An arginine projected from a loop at the edge of the binding site on ATP synthase subunit delta from Gammaproteobacteria, beside a largely hydrophobic helical surface. A 78-residue helical minibinder was varied against this site.

Target sequence: MAELQTLARPYAKAVFQLARDSGSLKEWSARLAAIAAAVQVPETAALIGHPRVTRQMLSDALAQSLGGSIGTEGQGLARLLAENGRLKLAPQIAEQFEALRAEAESRVDVEITSASEVHDAQRSALGAAIGQRLHRQVAIEWKTDESLIAGAVVRAGDLVIDGSVSGELARMKSALAG

Starting binder: MDEKFRKLFRFLLKKFDEFDNDDPEVLQKLVPIMIRLRFFYLEVLASGKDFSLEKFDEELEKFKEEFLRIFRKYSKRS

Structure prediction before any mutation:
Amino acid sequence: MAELQTLARPYAKAVFQLARDSGSLKEWSARLAAIAAAVQVPETAALIGHPRVTRQMLSDALAQSLGGSIGTEGQGLARLLAENGRLKLAPQIAEQFEALRAEAESRVDVEITSASEVHDAQRSALGAAIGQRLHRQVAIEWKTDESLIAGAVVRAGDLVIDGSVSGELARMKSALAG
Amino acid sequence: MDEKFRKLFRFLLKKFDEFDNDDPEVLQKLVPIMIRLRFFYLEVLASGKDFSLEKFDEELEKFKEEFLRIFRKYSKRS
Repeated sequence: MAELQTLARPYAKAVFQLARDSGSLKEWSARLAAIAAAVQVPETAALIGHPRVTRQMLSDALAQSLGGSIGTEGQGLARLLAENGRLKLAPQIAEQFEALRAEAESRVDVEITSASEVHDAQRSALGAAIGQRLHRQVAIEWKTDESLIAGAVVRAGDLVIDGSVSGELARMKSALAG
Repeated sequence: MDEKFRKLFRFLLKKFDEFDNDDPEVLQKLVPIMIRLRFFYLEVLASGKDFSLEKFDEELEKFKEEFLRIFRKYSKRS
């Protein structure tokens, strides 16, 4: 219901951030799917909600279910959910994770404006670095603007990374003042 | 395979529900077996098309016997 989706959102966002930062989106998709599948069968749900089964019993049982499809990292999430009484949210967490992943994997247009011409080797290196940092497929348009003193400005949707001399001087001025 | 898994799981859950010992430390010995059984079946599903029915049946029987061994050992019936 709407309540389950609301409660699931912080977990989905936290796992998504972890997966994006470590480059493991595909692995975490599989882990979340496995945890969600484990709890969706009515008989398993009955065990998880059983009056005689405590949160600690579930956490300890999950610790004994090492490896396999969910791995150590997935086990850790499942245990955290169990300890917080949130294991039943796993299907909603998985669903929201996939929505976040789909959005992140959409292509993004990147404009790079540099003070001087960027040659093919540097273009390749910068393109790879930007794609890796954003975890997205990028389409790069290269521009030269000699009015920049040096460096480059990277624009990717709402994100602007100003690596120009003007930007570095502003950051140095702020750091020295504070 | 799904029908056999669900039948065994329901059987174990019924035994767990009927179990005449409320000691949390004893109950903690039974719950992991059922959780491991569920994850075993998920790995069977993930293995693809050629998982052996004979091997599946053997593993289900191992889970059942492990559960019943503890059930009998700690039952107040004696």

All structures and effects on binding were computed, not measured. In the starting design, the binder's first helix and the following loop ran from target Glu43 to that arginine, Arg52, while its second helix covered target residues including Ala38, Leu47, Met57 and Ala61. Each round made substitutions in the baseline, the best binder up to that point.

## Round 1: Lys62Glu

Lys62Glu reversed a charge on the binder's third helix, where the lysine had no lasting target contact. Predicted affinity was essentially unchanged. The glutamate also stayed clear of the target and was not retained.

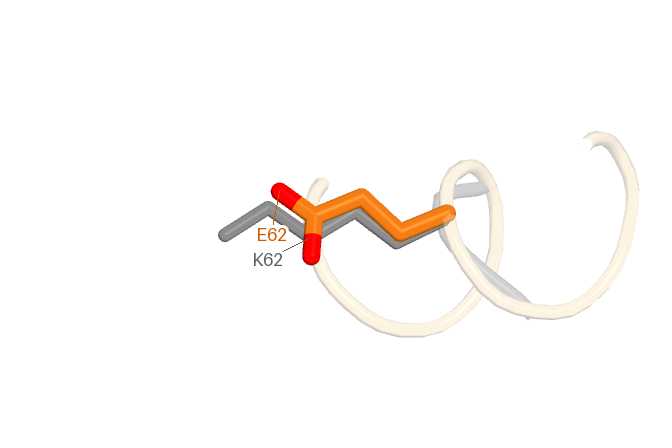
Binder Lys62Glu is shown with the old side chain gray and the new one orange; target residues, blue in other close-ups, are too distant to appear. Each close-up shows one of several predicted models, with close polar atoms joined by dashes; the text goes by what most predictions agree on, which may be fewer bonds.

## Round 2: Phe19Leu/Arg38Ile

Binder Phe19, in the loop, had made a backbone hydrogen bond to target Arg52. Binder Arg38, on the second helix, had hydrogen-bonded to the backbone of target Ala37 and Ala38 and rested against Ala38 and Val41. The computed outcome of Phe19Leu/Arg38Ile was a large improvement, and it became the baseline.

Leu19 preserved the backbone bond, and Ile38 settled against target Val41, Glu43 and Thr44. Binder Phe5, Val31 and Leu42 gained contacts with target Glu43, Val53 and Val41, respectively, while binder Arg10 lost its salt bridge to Glu43. A branched hydrocarbon may have suited this patch better than a charge that is costly to bury, although neither substitution was tested alone.

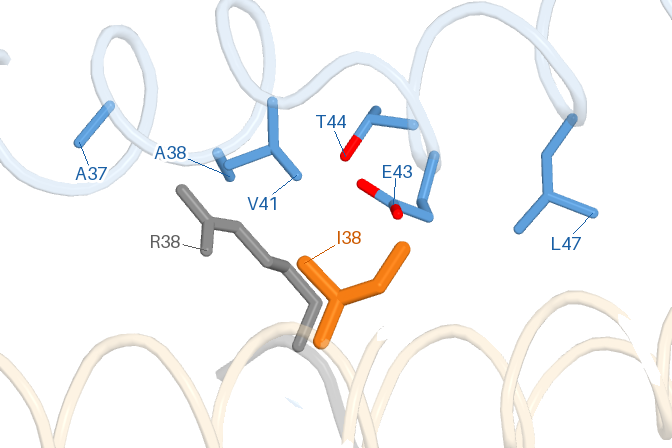
Binder Arg38Ile is shown with target Ala37, Ala38, Val41, Glu43, Thr44 and Leu47.

## Round 3: Arg6Phe/Phe16Ile/Asp22Glu

Binder Arg6 and Asp22 had formed salt bridges with target Glu43 and Arg52, respectively, and binder Phe16 had lain against target His50, Arg52 and Val53. Modelled binding after Arg6Phe/Phe16Ile/Asp22Glu was far weaker, and the baseline stood.

Phe6 touched target Val41 and Glu43, Ile16 kept only a backbone bond to Arg52, and Glu22 disengaged. Binder Asp17 and Asn21 also lost their backbone bonds to Arg52, although binder Arg10 regained its salt bridge. A loosened hold on the target loop plausibly explained the loss, but no single substitution could be blamed.

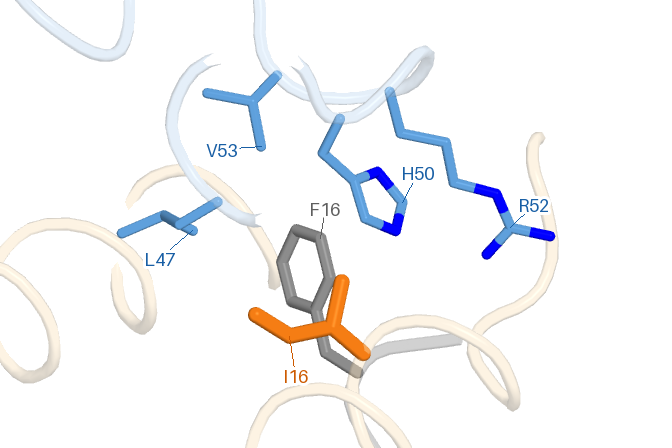
Binder Phe16Ile is shown with target Leu47, His50, Arg52 and Val53.

## Round 4: Phe5Tyr/Phe9Tyr/Pro32Ala

In the binder, Phe5 had touched target Glu43, Phe9 target Glu43 and Leu47, and Pro32 target Ala61. The prediction marked Phe5Tyr/Phe9Tyr/Pro32Ala as probably a worse binder, and it was dropped.

Tyr5 stayed on target Glu43, while Tyr9 hydrogen-bonded to that residue's backbone but left Leu47. Ala32 added a backbone bond to target Ser65, yet binder Ile35, Phe39 and Leu42 each lost hydrophobic contact. The new polar interactions apparently did not repay the lost packing.

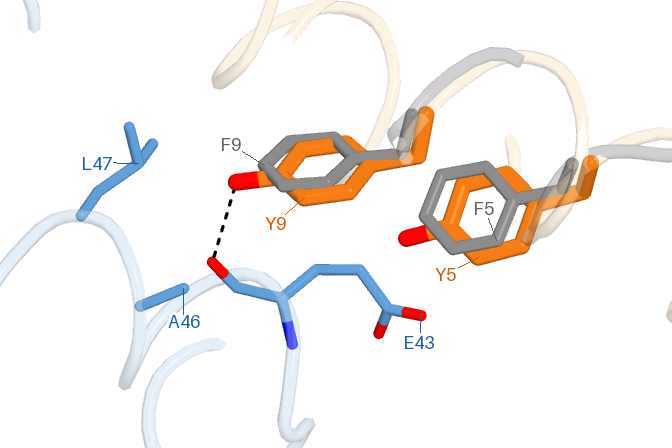
Binder Phe9Tyr and Phe5Tyr are shown with target Glu43, Ala46 and Leu47.

## Round 5: Ile35Phe/Glu43Gln/Ser75Asn

Binder Ile35, on the second helix, had contacted target Leu47 and Ala61, whereas the binder's own Glu43 and Ser75 had no stable target partner. On this prediction, Ile35Phe/Glu43Gln/Ser75Asn would make binding stronger, and all three were carried forward.

Phe35 kept the isoleucine's partners and also reached target Leu58 and Leu62, while Gln43 and Asn75 remained unengaged. The larger ring probably filled the leucine-lined surface more completely, though its contribution was not isolated.

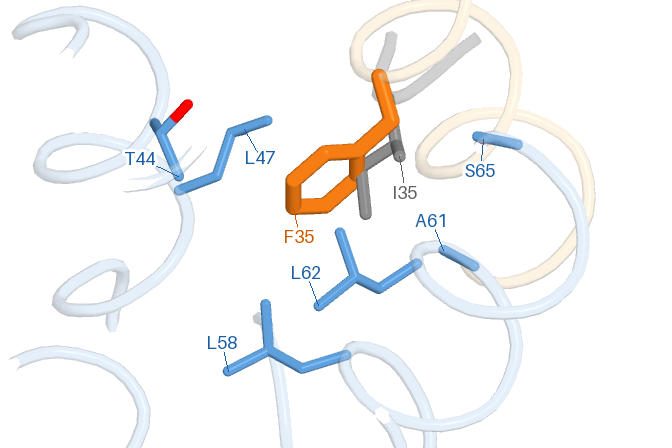
Binder Ile35Phe is shown with target Leu47, Leu58, Ala61 and Leu62.

## Round 6: Asp20Asn

Asp20Asn removed a charge from a binder loop residue with no persistent target contact. The variant was predicted to be about on par with the baseline and was not kept. Asn20 found no partner either, although its neighbours engaged target Arg52.

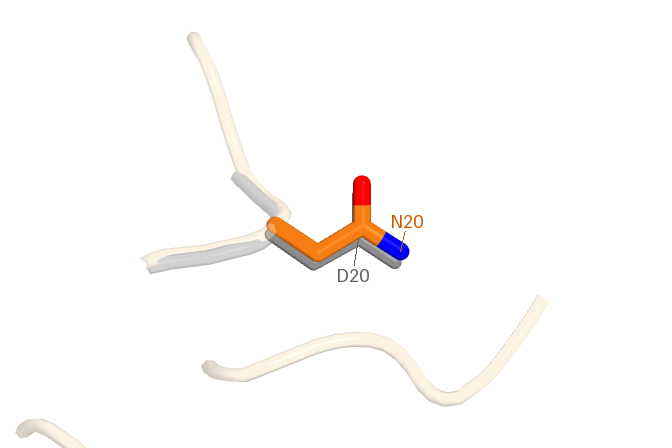
Binder Asp20Asn is shown with no target residue near enough to draw.

## Round 7: Phe39Val

Phe39Val shrank a second-helix side chain that had touched target Ala38, Leu62, Ser65 and Leu66. Predicted affinity improved, and the variant became the baseline.

Val39 contacted only target Ser65 and Leu66, so the contacts alone did not explain the gain. The smaller residue may have relieved crowding beside binder Phe35, one helical turn away.

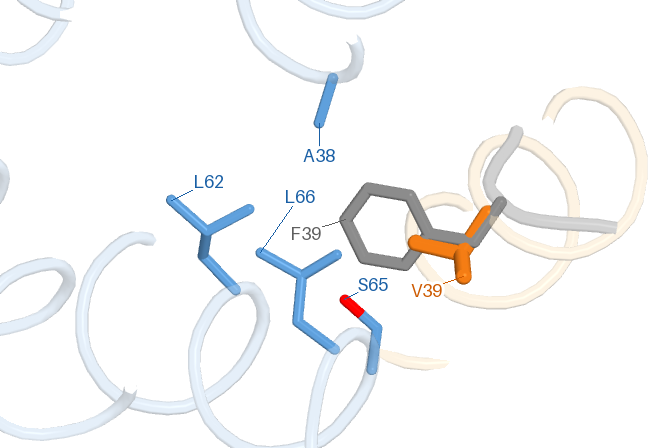
Binder Phe39Val is shown with target Ala38, Leu62, Ser65 and Leu66.

## Round 8: Leu19Asn/Arg36Lys

Binder Leu19 had bonded through its backbone to target Arg52, and binder Arg36, on the second helix, had leaned on target Ser65. The computed outcome of Leu19Asn/Arg36Lys was a loss of engagement, so neither was retained.

Asn19 kept the backbone bond and Lys36 touched target Gln64 and Ser65, but binder Phe16 no longer lay against target Arg52. A polar residue at position 19 may have supported that phenylalanine less well, although the two effects were not separated.

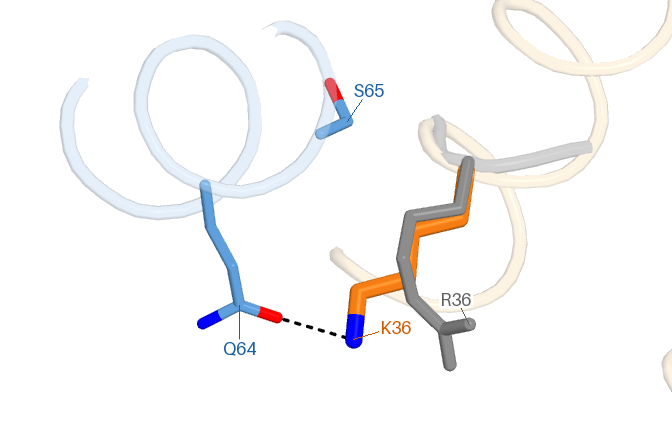
Binder Arg36Lys is shown with target Gln64 and Ser65.

## Round 9: Val31Ser

Val31Ser replaced a second-helix residue that had sat against target Val53. Modelled binding was weaker, and the valine stayed.

Ser31 lost that contact and only grazed target Met57, while binder Phe35 parted from target Thr44. Serine was probably too small and polar to cover this hydrophobic spot.

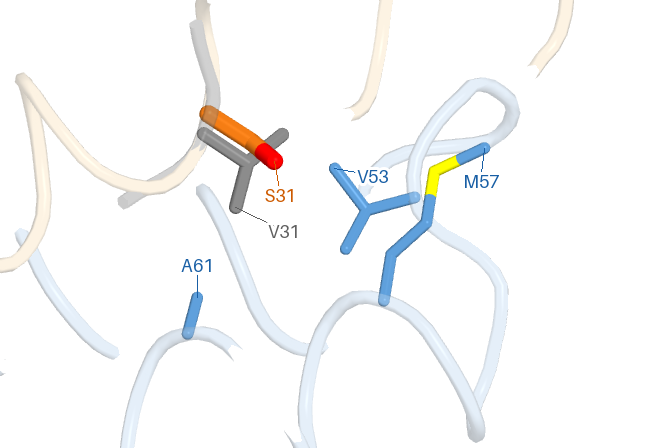
Binder Val31Ser is shown with target Val53, Met57 and Ala61.

## Round 10: Leu30Met/Arg77Pro

Neither Leu30, on the binder's second helix, nor Arg77, in its tail, had consistently touched the target. The prediction marked Leu30Met/Arg77Pro as probably a neutral change, and it was set aside. Both new residues likewise stayed out of the interface.

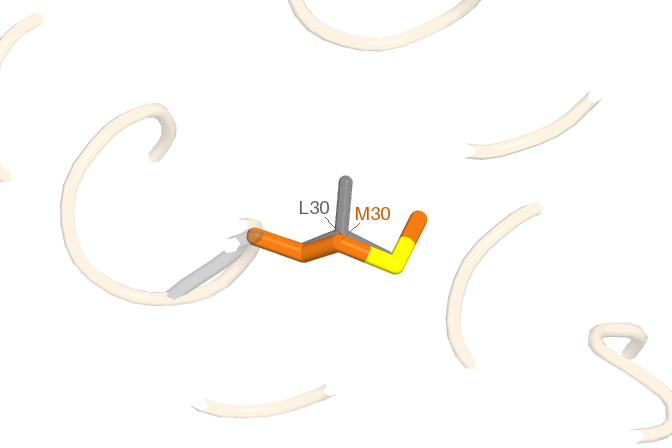
Binder Leu30Met is shown with no target residue within drawing range.

## Round 11: Phe35Met

Binder Phe35 had contacted target Thr44, Leu47, Leu58, Ala61 and Leu62. On this prediction, Phe35Met would make little difference to binding, so the phenylalanine remained.

Met35 touched target Ala61, Leu62 and Ser65, and binder Arg36 gained a backbone bond to Ser65. A long, flexible hydrophobic chain apparently served about as well as a ring.

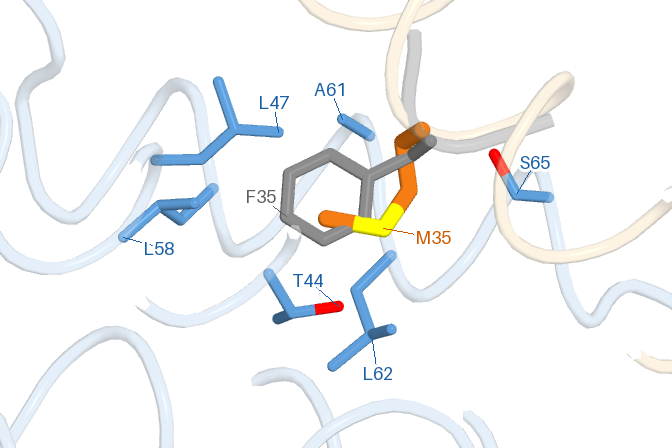
Binder Phe35Met is shown with target Leu47, Leu58, Ala61, Leu62 and Ser65.

## Round 12: Phe9Gln

Phe9Gln replaced the first-helix ring that had spanned target Glu43 and Leu47. The variant was predicted to bind far more loosely than the baseline and was discarded.

Gln9 touched only target Glu43. As with tyrosine in round 4, a more polar side chain gave up target Leu47, suggesting that hydrophobic cover of this leucine was important.

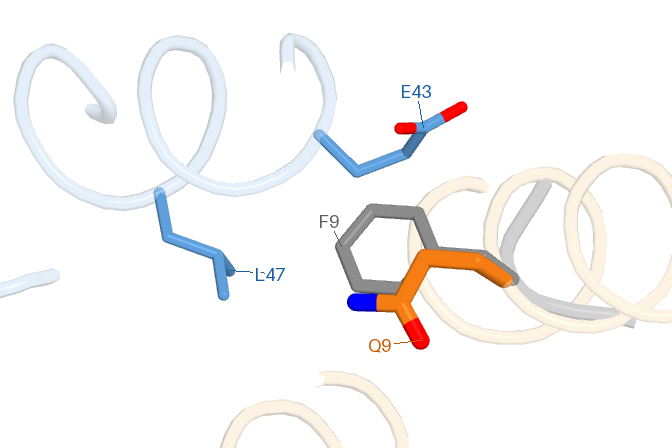
Binder Phe9Gln is shown with target Glu43 and Leu47.

## Round 13: Phe35His

Phe35His exchanged the binder ring lying among target Leu47, Leu58 and Leu62 for an imidazole. Predicted affinity was sharply reduced, and the baseline stood.

His35 touched target Leu47, Leu62 and Ser65 and hydrogen-bonded to the serine, but lost Thr44, Leu58 and Ala61. Because methionine had also shed contacts without a clear penalty, the likelier cause was burial of a polar ring among leucines.

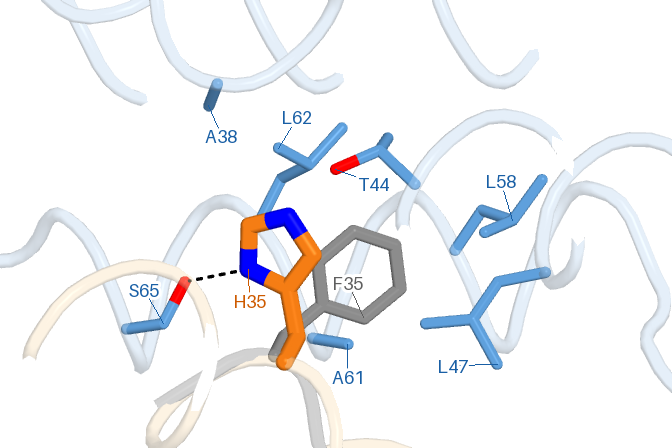
Binder Phe35His is shown with target Thr44, Leu47, Leu58, Ala61, Leu62 and Ser65.

## Round 14: Arg36Thr

Arg36Thr shortened the binder side chain resting on target Ser65. The computed outcome was no appreciable change in engagement, and the arginine was kept.

Thr36 only brushed target Ser65, so that contact seemed dispensable. This hinted that Leu19Asn had caused the loss in round 8, although lysine was never tested alone.

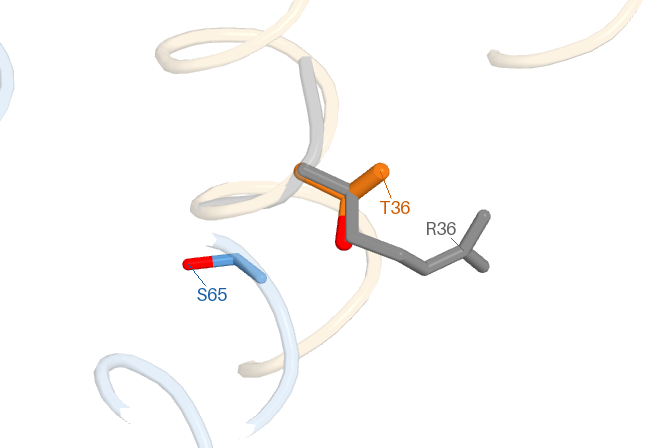
Binder Arg36Thr is shown with target Ser65.

## Round 15: Lys62Glu

Lys62Glu was tried again on the current baseline, where binder Lys62 still lay away from the target. Modelled binding was about the same. The glutamate again made no lasting contact and was not adopted.

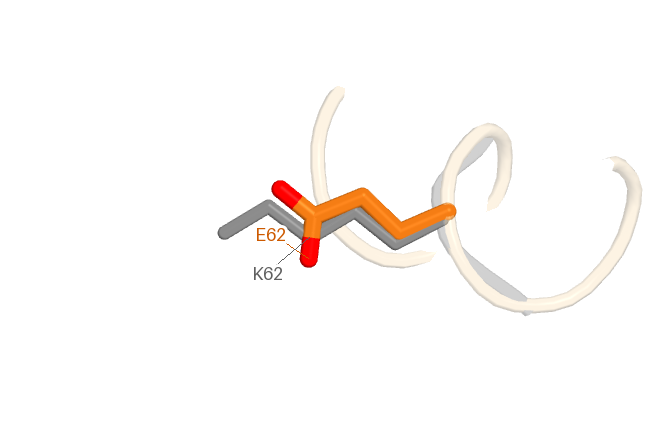
Binder Lys62Glu is shown with no target residue close enough to appear.

## The resulting design

The best design came from round 7 and carried Phe19Leu/Ile35Phe/Arg38Ile/Phe39Val/Glu43Gln/Ser75Asn. It was predicted to bind far better than the starting design, and its interface was modelled with confidence.

Final binder: MDEKFRKLFRFLLKKFDELDNDDPEVLQKLVPIMFRLIVFYLQVLASGKDFSLEKFDEELEKFKEEFLRIFRKYNKRS

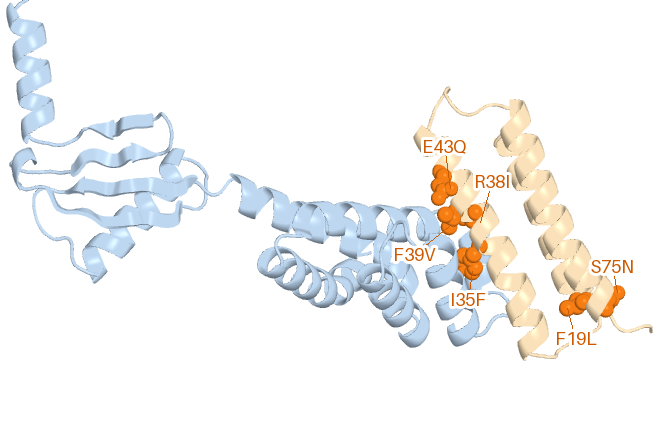
The final complex is shown with the target pale blue, the binder pale orange and the substituted side chains as orange spheres.

The predictions favored hydrophobic cover of the target's helical surface. On the binder, this meant phenylalanine at position 9 over target Leu47, valine at 31 against target Val53, and phenylalanine or methionine at 35 beside target Ala61 and Leu62. With Phe35 present, valine was preferred to phenylalanine at 39. Isoleucine at 38 and leucine at 19 were favored as a pair.

At the target loop, the favored designs held Arg52 with the ring of binder Phe16, a salt bridge from binder Asp22 and backbone bonds from binder positions 16, 17, 19 and 21, although the evidence for this arrangement came from combined substitutions. Threonine at binder position 36 and the changes at 20, 30, 62 and 77 made little difference. The predictions argued most clearly against polar side chains at binder positions 9, 31 and 35, even where they offered a new hydrogen bond.